Engineer: The target is a phosphohydrolase, with this sequence: MEKVKNIFENSIDQSVAHRWKHAYRVMRRATILAEQLDEEVDLEILQISALLHDIDQPFNRKEEHVKRSIIKAEEILEEIGYPKDRILKVLDIIKQHSSEGKIDISTREAKILFDADKLDGVGAIGIARVFSLCGQNGLTPDEAIEWYRKKIEKASPFLQTSIGRRIAEEKLRYVREFFEKYYDEDKNII

The starting minibinder is: MSLELLAKILKVIIKYFKEEKKKGGKISKSDLKVLLVPFKALVYEYSGDGEEVEKIIKLFKKEFFS

Computed backbone of the complex, before any changes:
Amino acid sequence: MEKVKNIFENSIDQSVAHRWKHAYRVMRRATILAEQLDEEVDLEILQISALLHDIDQPFNRKEEHVKRSIIKAEEILEEIGYPKDRILKVLDIIKQHSSEGKIDISTREAKILFDADKLDGVGAIGIARVFSLCGQNGLTPDEAIEWYRKKIEKASPFLQTSIGRRIAEEKLRYVREFFEKYYDEDKNII
Amino acid sequence: MSLELLAKILKVIIKYFKEEKKKGGKISKSDLKVLLVPFKALVYEYSGDGEEVEKIIKLFKKEFFS
């Protein structure tokens, strides 16, 4: 149980393709949320922040991963000559988005990025990703489902936008139906 | 964001991933091709000209994967 929790909470996605697909989905989702919220946002800054928010490969410490991602994002943007004042905005958004729970997410872009990122872990894609990590780490499906179920039941209240919370509730309904079917088939052979 | 800015960022991101994989493993050609999928989608979205987009992607591939 503690080993399973550590694997999923600190798992390292070694696949470059999977990490890139996540970053791309987050950027696309953030763009859609920004459009639907009908609020003035700096779309360029938001999109760059989404692409770079998870650039560093995670280790078993989330805090160090966030700090390394911010450092690497700064290096990348400096290398391409992006304006310094806009670099600082990107780094601030990445920093704010990494706050678990209700810590000081004060900019609209950071709120949208937070929701876009969290939503990638909920729903059909979230289920697929959990089982992929399960297979990579030699875990049973039951262990993966139990961890994921506990994690996602707490996801919706922390979302920062009304649209994000509505989408999360729809995705959670699907996930609950999926697991209900899973347990039914496993126990009642249907 | 502009197509030029996206290309600059992706070029550096791909360089970073190549360096990371050298330390921990090898990136397959299929893995590298996945990195181009969202780039192609964004290029089509901004340009609207598929032929011009394919020319840019060929040059991009040549610079990053040769």
């Amino acid at each position: 149980m503690e080993k399973v929790k550590n694997i999923f909470e600190n798992s390292i996605d070694q696949s470059v393709a999977h990490r890139w697909k996540h970053a791309y989905r987050v950027m696309r989702r953030a763009t859609i949320l920004a459009e639907q919220l009908d609020e003035e946002v700096d779309l360029e800054i938001l999109q760059i922040s989404a692409l770079l928010h998870d650039i560093d490969q995670p280790f078993n410490r989330k805090e160090e991963h966030v700090k390394r991602s911010i450092i690497k994002a700064e290096e990348i943007l400096e290398e391409i000559g992006y304006p310094k004042d806009r670099i600082l905005k990107v780094l601030d958004i990445i920093k704010q988005h990494s706050s678990e729970g209700k810590i000081d997410i004060s900019t609209r872009e950071a709120k949208i990025l937070f929701d876009a990122d969290k939503l990638d872990g909920v729903g059909a894609i979230g289920i697929a990703r959990v089982f992929s990590l399960c297979g990579q780490n030699g875990l049973t499906p039951d262990e993966a489902i139990e961890w994921y179920r506990k994690k996602i039941e707490k996801a919706s209240p922390f979302l920062q936008t009304s649209i994000g919370r509505r989408i999360a509730e729809e995705k959670l309904r699907y996930v609950r139906e999926f697991f209900e079917k899973y347990y039914d088939e496993d126990k009642n052979i249907i | 964001m502009s197509l030029e800015l996206l290309a600059k960022i992706l070029k550096v991101i791909i360089k970073y991933f190549k360096e990371e994989k050298k330390k921990g493993g090898k990136i397959s050609k299929s893995d590298l091709k996945v990195l181009l999928v969202p780039f192609k989608a964004l290029v089509y979205e901004y340009s609207g000209d598929g032929e011009e987009v394919e020319k840019i992607i060929k040059l991009f591939k040549k610079e990053f994967f040769s």

None of these binders has been made or tested, so all structures and binding effects are predictions. What does P38V do in the first trial?

Analyst: The modelled interaction gets stronger, and this variant becomes the template, the design that further mutations build on. In the binder's second helix, Pro38 lies against target Trp20 and Tyr24, whereas valine touches Trp20 and Lys21. Binder Phe39 also comes onto Trp20, though some first-helix contacts are lost. Valine restores a backbone NH, which may make the helix more regular.

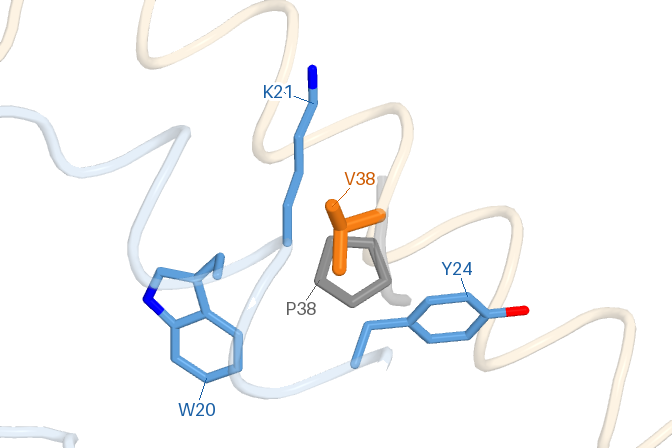
P38V beside target Trp20, Lys21 and Tyr24, with the old binder laid onto the new pose, the old side chain gray, the new one orange and target residues blue. These views use one predicted model apiece and draw its polar contacts as dashes; a bond that most other predictions lack is treated as absent in the text.

Engineer: What about F39L, next door?

Analyst: Predicted affinity falls. Binder Phe39 rests against target Trp20, but leucine only grazes it, and binder Phe17 loses its contact there too. The broad aromatic ring probably covers the tryptophan better.

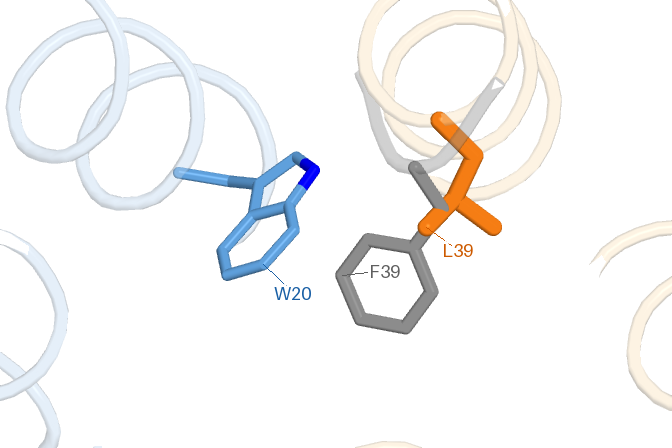
F39L with target Trp20.

Engineer: How does V38F fare?

Analyst: Predicted binding is about the same, so the template keeps valine. Both side chains touch target Trp20 and Lys21, and the extra bulk brings no evident benefit.

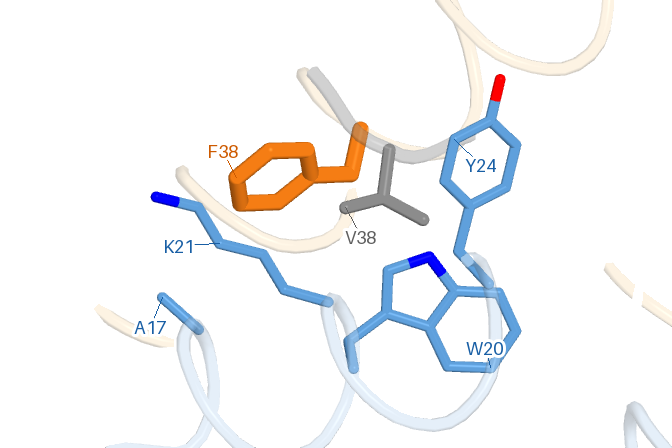
V38F with target Ala17, Trp20, Lys21 and Tyr24.

Engineer: And L35E, a turn earlier in that helix?

Analyst: It is predicted to bind far more weakly. Binder Leu35 nestles against target Val16 and Trp20. Glutamate gives up that packing for a hydrogen bond to Trp20, which probably cannot repay the cost of putting a charge on a hydrophobic patch.

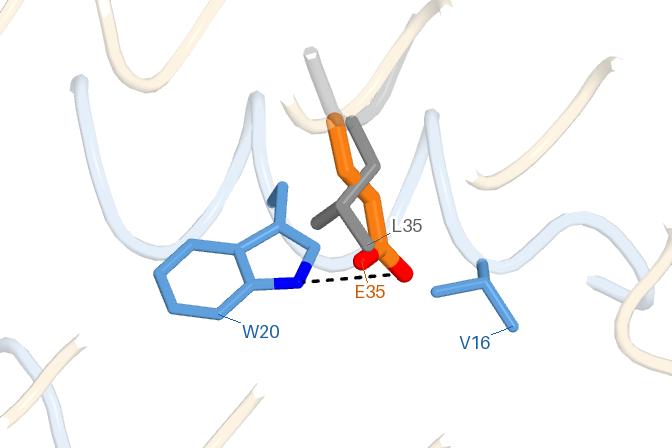
L35E with target Val16 and Trp20.

Engineer: What happens with Y46W, farther along the second helix?

Analyst: The modelled interaction gets weaker. Either ring sits against target Met27 and Gln47, but only tyrosine makes a hydrogen bond to Gln47. With no other contact changing, that lost bond is a plausible cause.

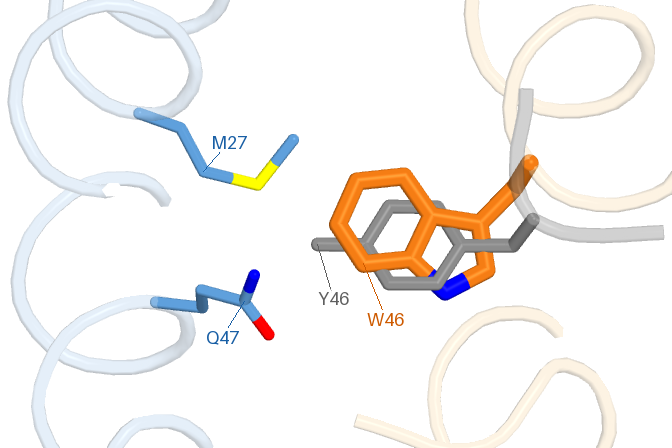
Y46W with target Met27 and Gln47.

Engineer: What does I13R do in the first helix?

Analyst: It is predicted to destabilize the complex greatly. Like isoleucine, arginine touches target Trp20 and Ile55, and it adds a hydrogen bond to the backbone of target Leu51. Burying a charge among these nonpolar side chains likely costs more than the bond returns. Binder Ile9 also loses contact with target Ile80.

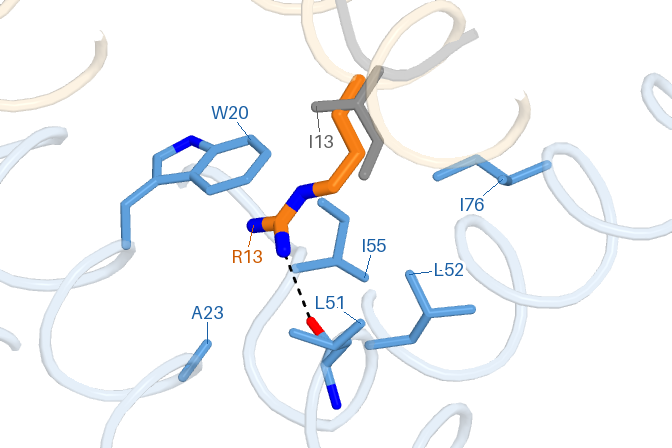
I13R with target Trp20, Leu51, Ile55 and their neighbors.

Engineer: And Y16M, in the same helix?

Analyst: Predicted affinity rises, and the mutation joins the template. Binder Tyr16 touches target Ile55, Gln57 and Lys72, with a hydrogen bond to Gln57. Methionine keeps only Lys72 and picks up Ile76, while binder Tyr46 gains packing and a backbone hydrogen bond with target Tyr24. A flexible nonpolar chain may fit this target helix better, though with contacts also lost elsewhere, the cause is uncertain.

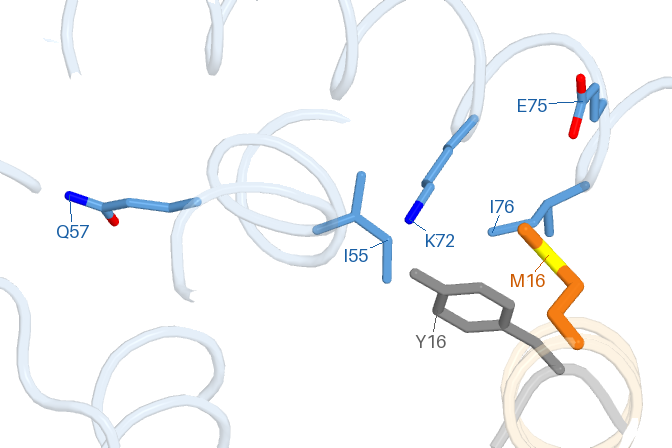
Y16M with target Ile55, Gln57, Lys72, Glu75 and Ile76.

Engineer: How does F39M do on that template?

Analyst: The variant is predicted to bind more weakly. Methionine loses the ring's contact with target Trp20 and finds no lasting partner. Nearby, binder Leu35 and Val38 come away from target Val16 and Ala17, respectively.

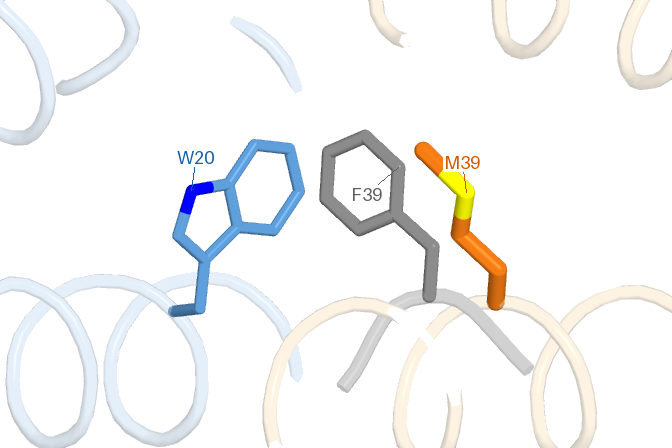
F39M with target Trp20.

Engineer: What about F39I?

Analyst: Predicted affinity falls here too. Isoleucine makes no consistent contact with the target, although binder Phe17 and Val38 now reach target Trp20. Three nonpolar replacements have fallen short of Phe39, which suggests that its aromatic shape matters beyond simple hydrophobicity.

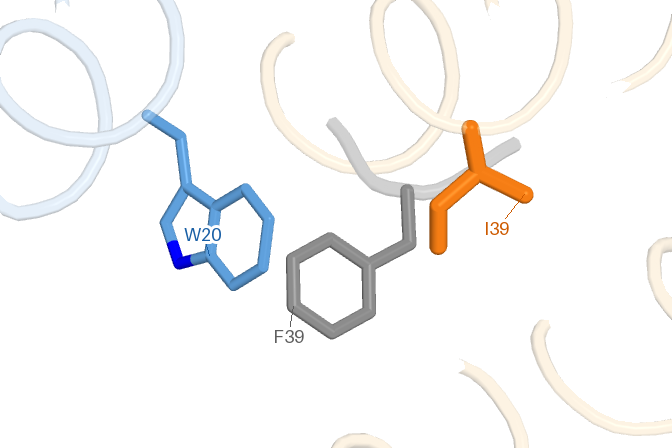
F39I with target Trp20.

Engineer: What comes of D31L, early in the second helix?

Analyst: The modelled interaction gets much weaker. Leucine retains aspartate's contact with target Val16 and adds packing and a backbone hydrogen bond with target Asp13. Farther away, binder Tyr46 loses its hold on target Tyr24. These mixed changes do not readily explain so large a drop.

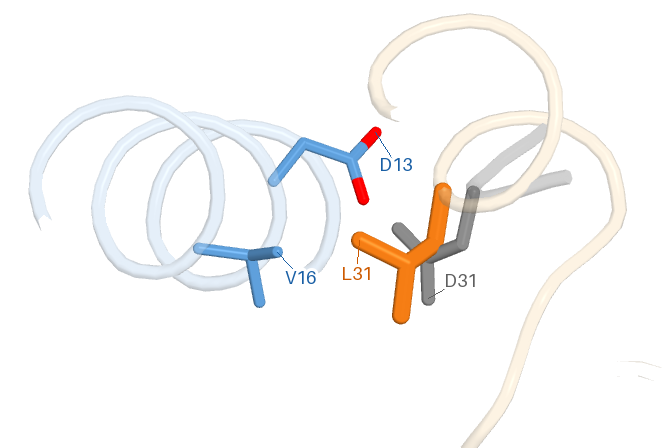
D31L with target Asp13 and Val16.

Engineer: And S30E, beside it?

Analyst: Predicted affinity is essentially unchanged, and serine stays. Neither side chain engages the target consistently, so this position probably faces solvent, where a charge is easily accommodated.

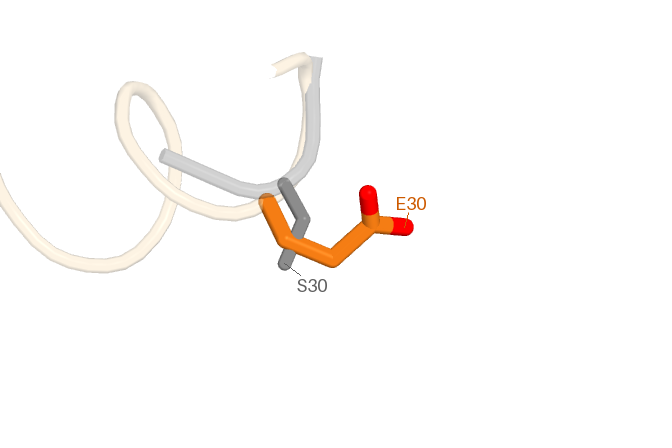
S30E, with no target residue close enough to draw.

Engineer: What does the pair I9R+V34A do?

Analyst: Together they are predicted to destabilize the complex severely. In the template, first-helix Ile9 lies against target Ile48 and Ile80, and second-helix Val34 against target Val16 and Ala17. The variant cannot be placed reliably, so its contacts are unknown. A buried charge at position 9 or reduced packing at 34 could be responsible, and this trial cannot separate them.

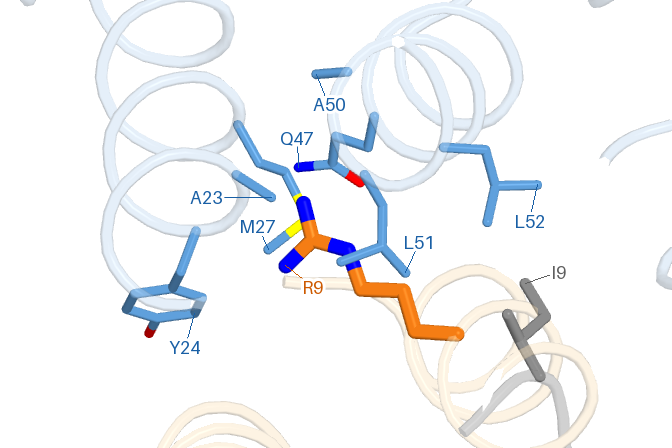
I9R, with the variant laid onto the earlier design's pose, near target residues including Tyr24, Met27, Gln47 and Leu51.

Engineer: How about F17Y+E20D, both in the first helix?

Analyst: This variant is predicted to bind more tightly and becomes the template. Binder Phe17 only brushes target Trp20, whereas tyrosine forms a hydrogen bond to it and lies against target Val16, Pro58 and Phe59. Binder Glu20 has no regular partner, but the shorter aspartate meets Phe59. Tyrosine's hydroxyl may anchor its ring among these nonpolar residues, though neither mutation can take the credit alone.

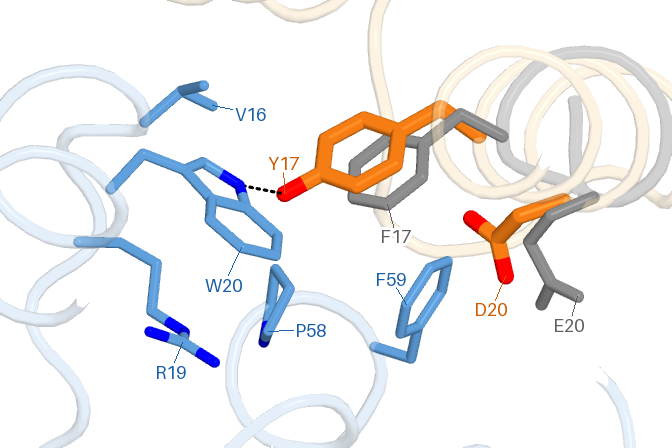
F17Y+E20D with target Val16, Arg19, Trp20, Pro58 and Phe59.

Engineer: What does I27V do, in the loop between those helices?

Analyst: The modelled interaction stays about as strong, and the template keeps isoleucine. Binder Ile27 touches target Pro58 and Phe59, while the shorter valine settles against neither. Those contacts therefore seem to contribute little.

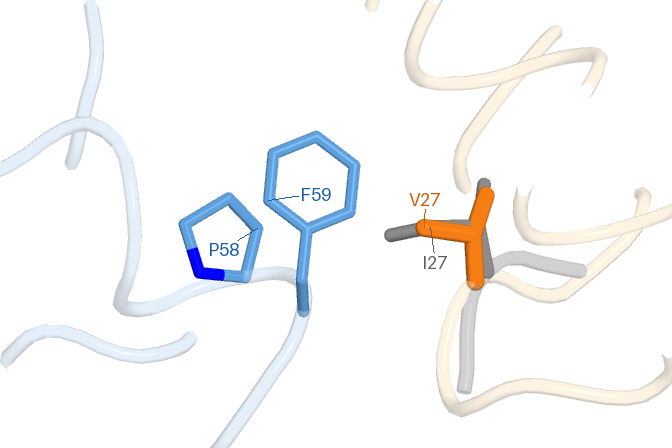
I27V with target Pro58 and Phe59.

Engineer: And L10F+I27L?

Analyst: Predicted affinity falls sharply. In the binder's first helix, Phe10 presses on target Leu51, which Leu10 hardly reaches. In the loop, Leu27 leaves target Pro58 and Phe59 and just skims Val16. Despite some gains elsewhere, binder Ile9 loses target Ile48, and binder Phe39 loses target Trp20. The larger ring may displace these neighbors, but the loop mutation could also contribute.

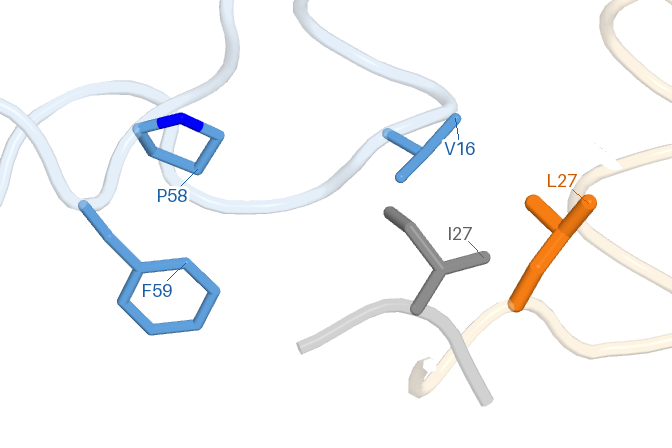
I27L with target Val16, Pro58 and Phe59.

Engineer: Which design comes out best overall?

Analyst: The one carrying P38V+Y16M+F17Y+E20D. It is predicted to bind far more tightly than the starting design, with a confidently modelled interface. Its sequence is: MSLELLAKILKVIIKMYKEDKKKGGKISKSDLKVLLVVFKALVYEYSGDGEEVEKIIKLFKKEFFS

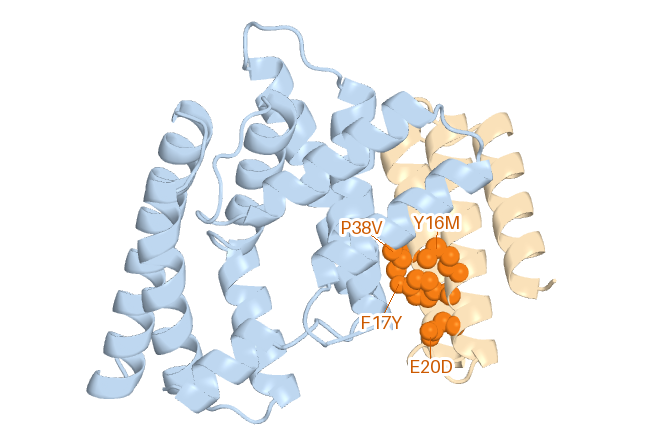
The whole final complex, with the target pale blue, the binder pale orange and the side chains that differ from the start as orange spheres.

Engineer: What does this target want from a binder?

Analyst: The predictions favor two helices presenting a largely nonpolar face, much of it gathered around target Trp20. On the binder, that means aliphatic side chains at Ile13 and Leu35 and an aromatic ring at Phe39. Tyr17 adds a hydrogen bond to the tryptophan and is favored in combination with Asp20. Position 38 does better with valine than proline and also tolerates phenylalanine.

Along the first helix, binder Ile9, Val12 and Met16 cover the target's hydrophobic surface at Ile48, Ile76, Leu77 and Ile80, with methionine preferred to tyrosine at 16. Binder Lys15 forms a salt bridge with target Glu79, though no trial probes it. In the second helix, tyrosine is preferred to tryptophan at 46, near target Tyr24 and Met27, and aspartate to leucine at 31, beside target Val16.

The predictions argue against charges at binder positions 13 and 35, nonaromatic replacements for Phe39, and the pairs I9R+V34A and L10F+I27L. They also caution against pursuing a new hydrogen bond when it means placing a charge in the hydrophobic center of the interface.